Designing a minibinder against a Planctomycetota acylphosphatase

Target sequence: MVNSKLEKTAKHIIFIGRVQGIGFRFTALNIANRCQLTGLVRNLSDGSVEMIANGYPDDIDDCVRDIKESFAGYIRETRIEEITPKTEYKDFKITF

Starting binder: MRRLTAREARRIFRRSLRAIYAEIRRNGLEGDPEARKELRDLTRDFLEFMKDLGEDEGEDDEAALAA

The predicted pose of the binder on its target:
Amino acid sequence: MVNSKLEKTAKHIIFIGRVQGIGFRFTALNIANRCQLTGLVRNLSDGSVEMIANGYPDDIDDCVRDIKESFAGYIRETRIEEITPKTEYKDFKITF
Amino acid sequence: MRRLTAREARRIFRRSLRAIYAEIRRNGLEGDPEARKELRDLTRDFLEFMKDLGEDEGEDDEAALAA
Repeated sequence: MVNSKLEKTAKHIIFIGRVQGIGFRFTALNIANRCQLTGLVRNLSDGSVEMIANGYPDDIDDCVRDIKESFAGYIRETRIEEITPKTEYKDFKITF
Repeated sequence: MRRLTAREARRIFRRSLRAIYAEIRRNGLEGDPEARKELRDLTRDFLEFMKDLGEDEGEDDEAALAA
């Protein structure tokens, strides 16, 4: 493998702000599908939104950027952590 | 390669709603405030997404949504 863009990874992402009840999870799902990602998105009890995204690093970065652009002014903080990819994600889902 | 159509978004919403209702019934949570909030929030997320999708679709082509 000559290019790290060809290695799939996973990221655990927390969007913090006024992010619940504004269409966030469905928009995130739409963007994640366009970026060919698998994983999940869900609301957390503290008011934030959690996303697990599996895919190529550039695709994950593009997805996060597009989400932040779509919800500019609503997201106050985004926390991102690399995690071990799970091979069992077959699609991108909204979960609870 | 997949883009959500209005039809796919509705299907996902119905499936998610059905799954939440099933969990609520299984656990006896029909009156629980947090369960009610989740149902409300999922519905608001869907409706806000559909509004946004309609704005973009209004410029592109309604026929692309009829698939």

Every structure and outcome here reflects how a computer model saw the interface, and none was measured in a laboratory.

Step 1. With L to W at position 42 and D to T at position 45, both in the binder's second helix, computed binding went down. L42 had rested against target F26. D45 had hydrogen-bonded to the backbone of the target's G21, I22 and G23 loop, lain against G23 and F26, and formed a salt bridge with R25. The variant could not be placed reliably. Threonine lacks the charge and tryptophan needs much more room, so either could have been responsible.

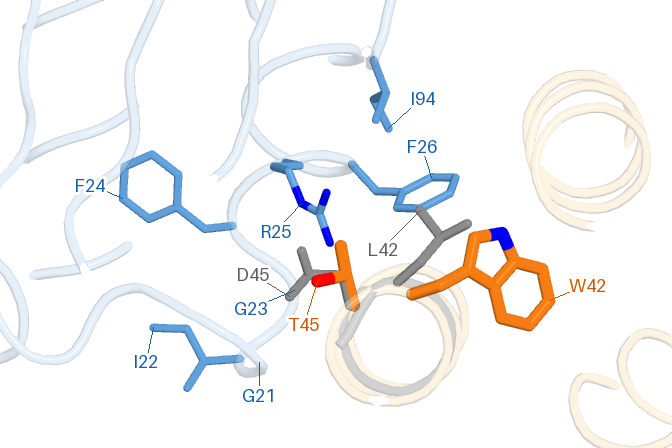
L to W at position 42 and D to T at position 45, laid onto the earlier pose near target G21 to F26, with old side chains gray, new ones orange and target residues blue. These views use one predicted model apiece and draw its polar contacts as dashes; some don't hold up in repeat predictions, and the text doesn't count them.

Step 2. Changing A to L at position 19 and D to L at position 45 gave a poorer predicted binder, with no dependable pose. A19, in the first helix, had made no steady contact with the target. The likelier cause was L45, which could neither accept hydrogen bonds nor pair with target R25.

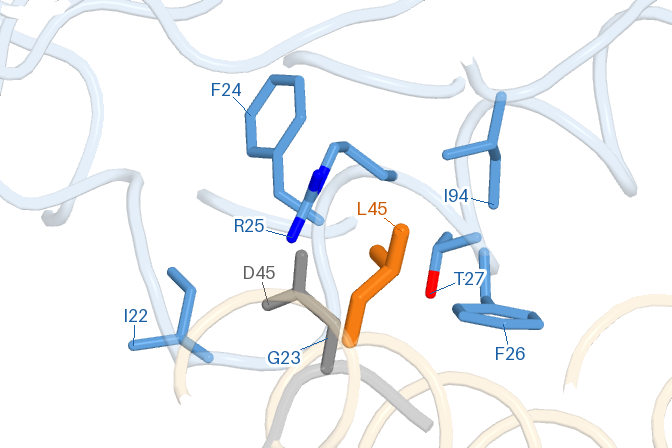
D to L at position 45, laid onto the earlier pose beside target I22 to T27.

Step 3. The substitution F to M at position 13, in the first helix, left predicted affinity about the same. F13 had leaned on target F26. The flexible methionine kept that contact and also reached L29 and N30, while binder L4 stopped packing against N30. The gain and loss may have cancelled, and F13 was retained.

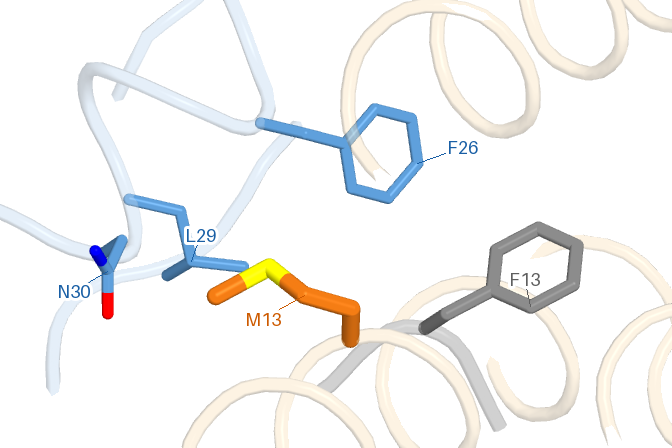
F to M at position 13 near target F26, L29 and N30, with the old binder laid onto the new pose.

Step 4. A variant with E to I at position 23, E to Q at position 38 and D to L at position 45 came out behind in the prediction. Binder E23 had no steady partner, but E38, in the second helix, had formed a salt bridge with target R25 and touched F96. Both acidic partners of R25 were thus removed together, which plausibly explained the uncertain placement.

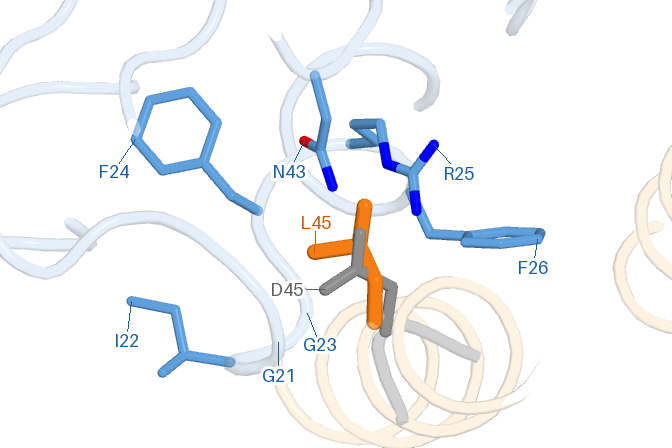
D to L at position 45, laid onto the earlier pose near target G21 to F26 and N43.

Step 5. The modelled interaction got weaker with R to E at position 2, L to H at position 4 and D to Y at position 45. In the binder's opening loop, R2 had grazed target R34, while L4 had lain against L29 and N30 and made a backbone hydrogen bond with N30. No trustworthy pose remained. The more polar histidine and the bulky, uncharged tyrosine were both possible causes.

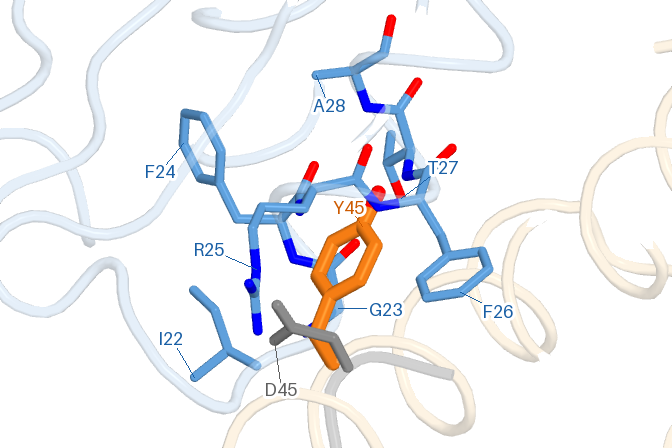
D to Y at position 45, laid onto the earlier pose beside target I22 to A28.

Step 6. Made alone, D to A at position 45 decreased predicted affinity and left the binder without a settled position. Alanine is small and favors helices, so crowding or a disrupted helix was an unlikely explanation. The result pointed to the missing carboxylate, which had both accepted hydrogen bonds from the target's glycine-rich loop and balanced the charge of R25.

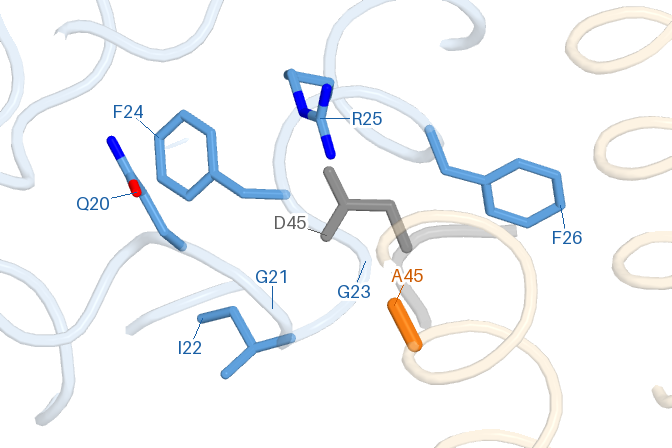
D to A at position 45, with target Q20 to F26.

Step 7. Computed binding held roughly level after R to H at position 2. Arginine had only brushed target R34, and histidine brushed N30 and R34. Neither made a substantial contact, which probably accounted for the tie, and the substitution was not kept.

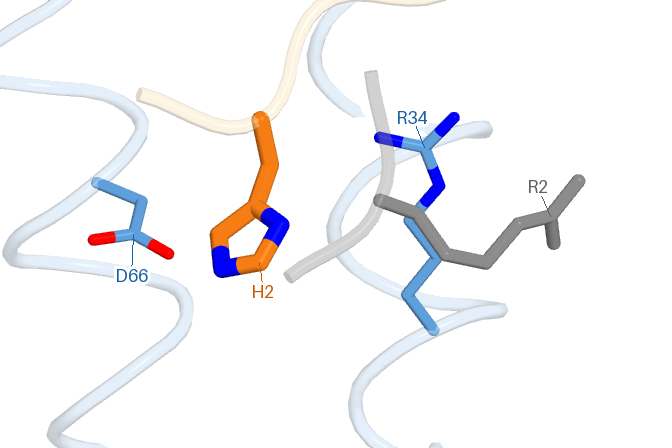
R to H at position 2 with target R34 and D66, the old binder laid onto the new pose.

Step 8. Pairing D to F at position 45 with E to D at position 48 produced a poorer predicted binder that could not be docked with confidence. E48, a turn further along the second helix, had rested on target I22, and the shorter aspartate may have reached it less well. Phenylalanine offered none of the polar bonds of D45, a loss that could have been enough by itself.

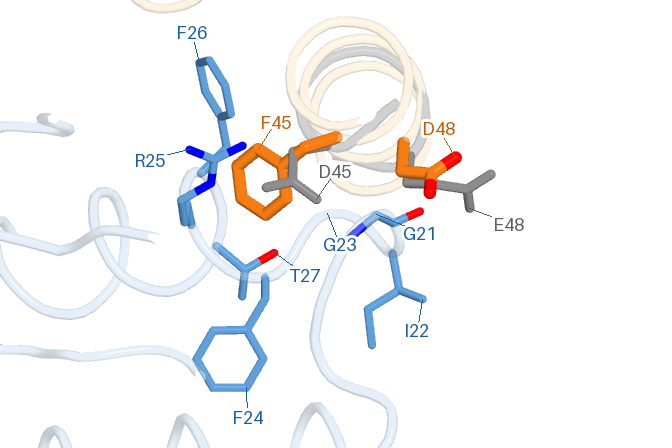
D to F at position 45 and E to D at position 48, laid onto the earlier pose near target G21 to T27.

Step 9. With L to I at position 42 and E to D at position 48, computed binding went down. D45 was intact, yet the pose was again uncertain. Isoleucine branches closer to the backbone than leucine and may have fitted target F26 poorly, while aspartate offered less nonpolar surface to I22. The two effects could not be separated.

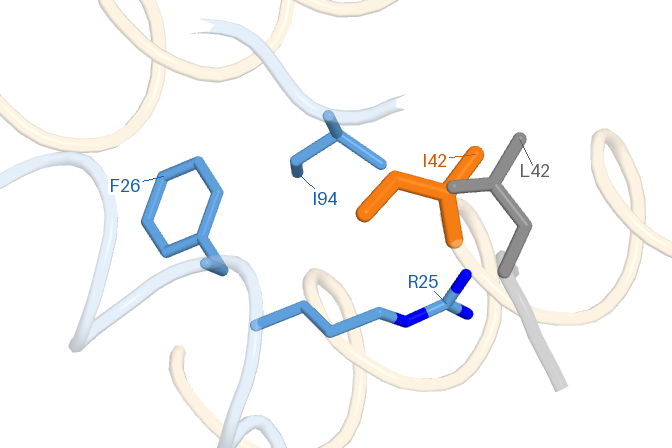
L to I at position 42, with target R25, F26 and I94.

Step 10. The substitution D to L at position 41, in the second helix, came out ahead in the prediction. D41 had lightly touched target Q20, R25 and N43. Leucine kept those marginal contacts and added one with G21, and binder D45 now also settled against G21. A nonpolar, helix-favoring residue may have steadied this region and relieved the crowding of negative charge between E38 and D45. This variant became the current lead.

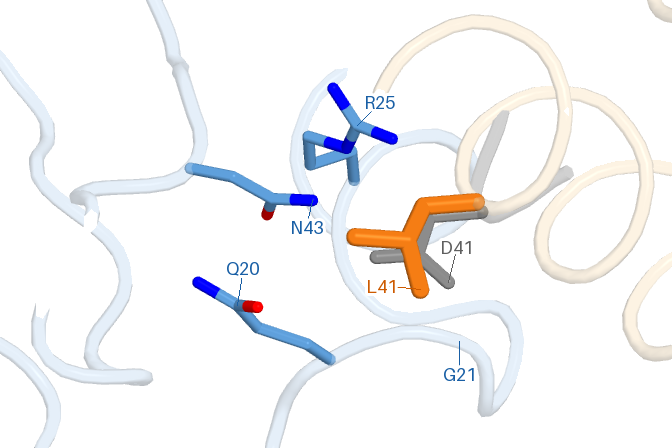
D to L at position 41, with target Q20, G21, R25 and N43.

Step 11. Predicted affinity decreased sharply with M to R at position 1 and E to A at position 38, and no reliable pose was found. In the current lead, M1 had lain against target R34, so arginine there risked repulsion between like charges. Alanine gave up the salt bridge from E38 to R25 and probably the contact with F96. Either could have contributed.

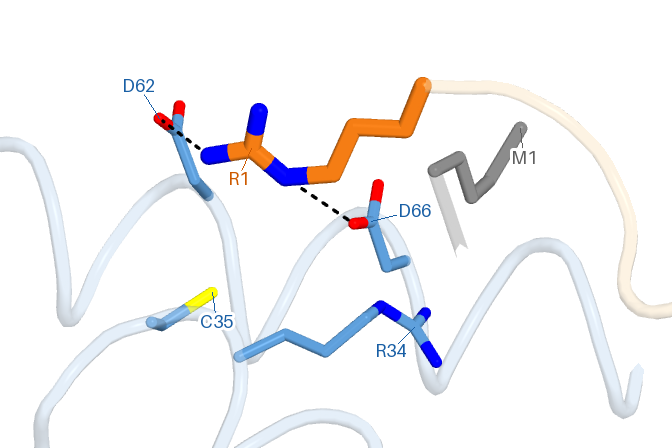
M to R at position 1, with target R34, C35, D62 and D66.

Step 12. Combining R to S at position 2, R to I at position 3 and D to T at position 45 made the modelled interaction much weaker. R2 had made a backbone hydrogen bond with target R34, and R3 had skimmed N30. The binder's placement became unreliable, as with every earlier replacement of D45. The threonine hydroxyl was probably a poor stand-in for a carboxylate, although the loop substitutions may have added to the loss.

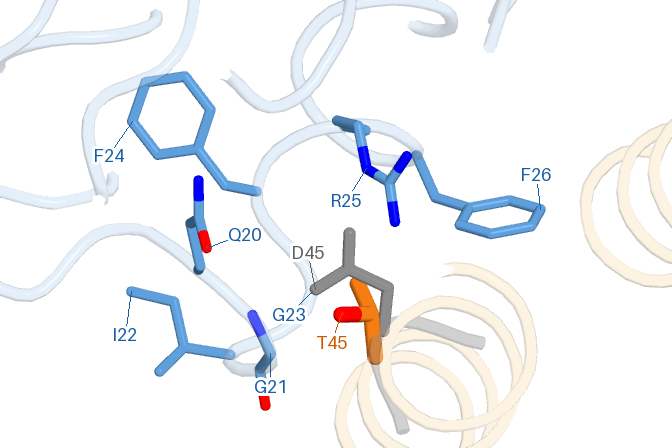
D to T at position 45, laid onto the earlier pose beside target Q20 to F26.

Step 13. Together, R to W at position 2, S to A at position 16 and I to L at position 20 gave a far better predicted binder. W2 lay against target N30 and N33 in place of the backbone bond to R34. In the first helix, S16 had just reached I94, whereas A16 met F96, and L20 kept the contact that isoleucine had made with F96.

Elsewhere, binder L42 also reached F96, E38 gained a hydrogen bond to target N43, and D45 gained one to the F24 backbone while easing off G21. A broad ring on the target's helix and a closer nonpolar fit around F96 were both plausible benefits, but neither was isolated. All three substitutions were carried forward.

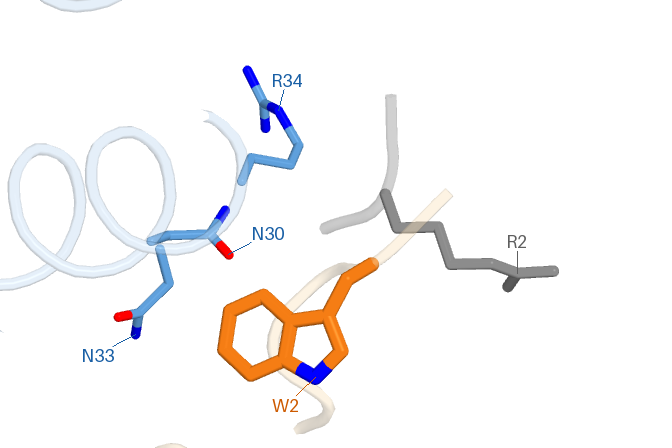
R to W at position 2 near target N30, N33 and R34, with the old binder laid onto the new pose.

Step 14. Computed binding went up with A to E at position 19 and R to S at position 44. A19 had only grazed target F96, while E19 formed a salt bridge with K93, although binder R15 now also lay near that like-charged lysine. S44 touched target G21, as arginine had. D45 regained its packing against G21 and added a hydrogen bond to the R25 backbone. The new ion pair, a closer approach to the loop, or both may have helped, and this variant became the current lead.

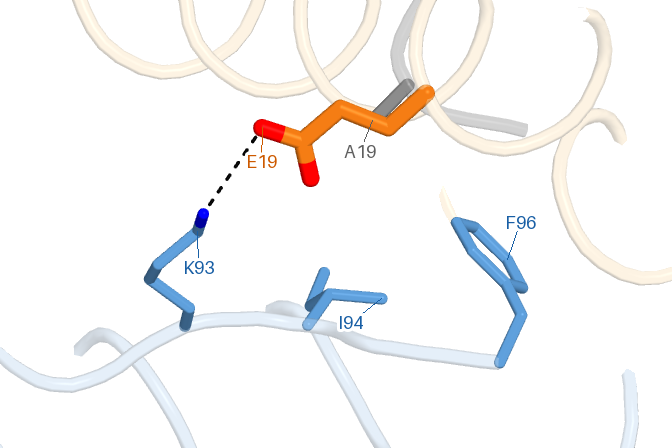
A to E at position 19, with target K93, I94 and F96.

Step 15. With Y to K at position 21 and E to L at position 23, both in the first helix, predicted affinity increased. Neither residue at binder position 21 made a steady contact, and leucine, like glutamate, was only in slight contact with target F96. The contacts did not explain the gain. Both substitutions joined the current lead.

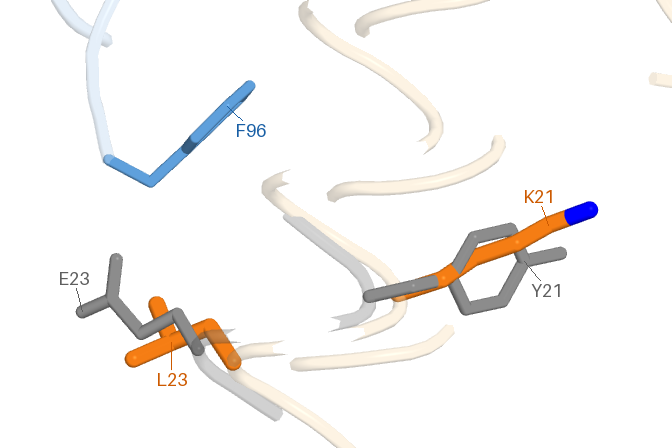
Y to K at position 21 and E to L at position 23, with target F96.

Step 16. The modelled interaction was essentially unchanged by R to Q at position 11 and I to V at position 12, in the first helix. Position 11 had no steady target partner either way, and V12 met target F26 and L29 just as I12 had. The current lead stayed in place.

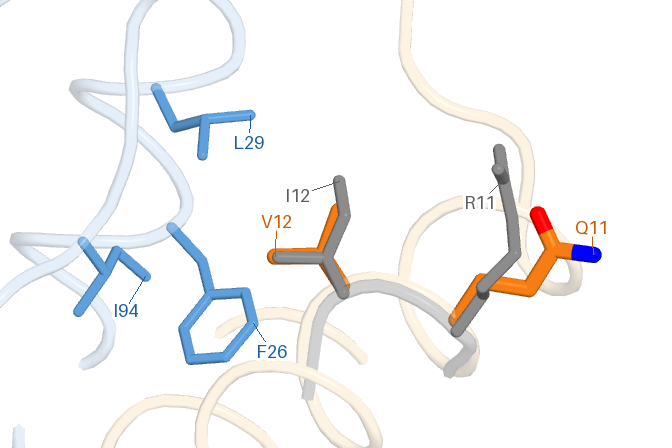
R to Q at position 11 and I to V at position 12, with target F26, L29 and I94.

Step 17. On its own, I to V at position 12 came out about even with the current lead. Valine again covered target F26 and L29, suggesting that the extra carbon of isoleucine mattered little there. The substitution was not adopted.

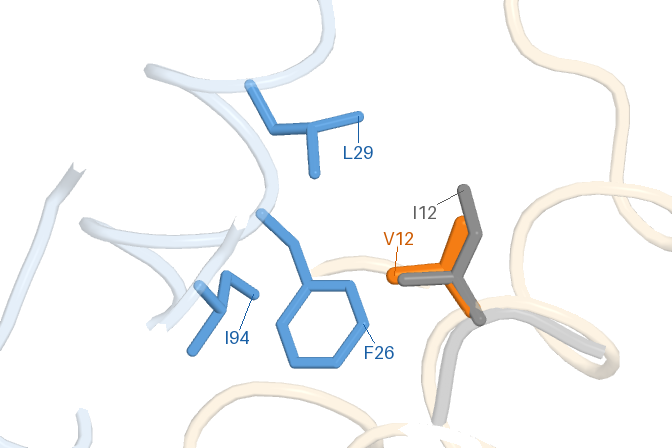
I to V at position 12, with target F26, L29 and I94.

The best design was the one from step 15, which also carried the substitutions of steps 10, 13 and 14. It was a far better predicted binder than the starting design, and its interface was modelled with confidence.

Final binder: MWRLTAREARRIFRRALRELKALIRRNGLEGDPEARKELRLLTSDFLEFMKDLGEDEGEDDEAALAA

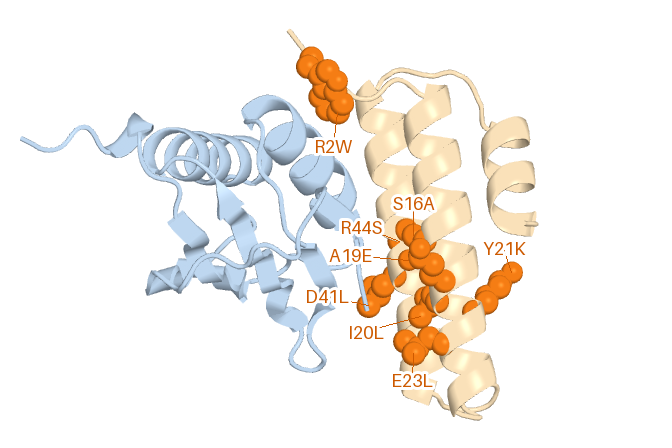
The whole final complex, with the target pale blue, the binder pale orange and side chains that differ from the start as orange spheres.

Above all, the predictions favored aspartate at binder position 45, hydrogen-bonded to the target backbone from G21 to R25 and paired with the R25 side chain. Glutamate at position 38 supported it, engaging target R25 and N43. Around this polar center they favored nonpolar cover: binder I12, F13, L42, F46 and F49 on target F26, and A16, L20 and L42 on F96. Binder W2 and L4 lay along the target helix from L29 to R34, while L41, S44 and E48 met the loop at Q20, G21 and I22. Leucine was preferred to aspartate at position 41, and valine at 12 and methionine at 13 were each tolerated. The salt bridge from binder E19 to target K93 was less secure, as it was not among the final design's main contacts.

The clearest thing to avoid was an uncharged residue at position 45, since every variant with one fared worse in the prediction. Neutralizing position 38, reshaping L42, shortening E48, or introducing R1 or H4 also accompanied predicted losses, though only in combination with other substitutions.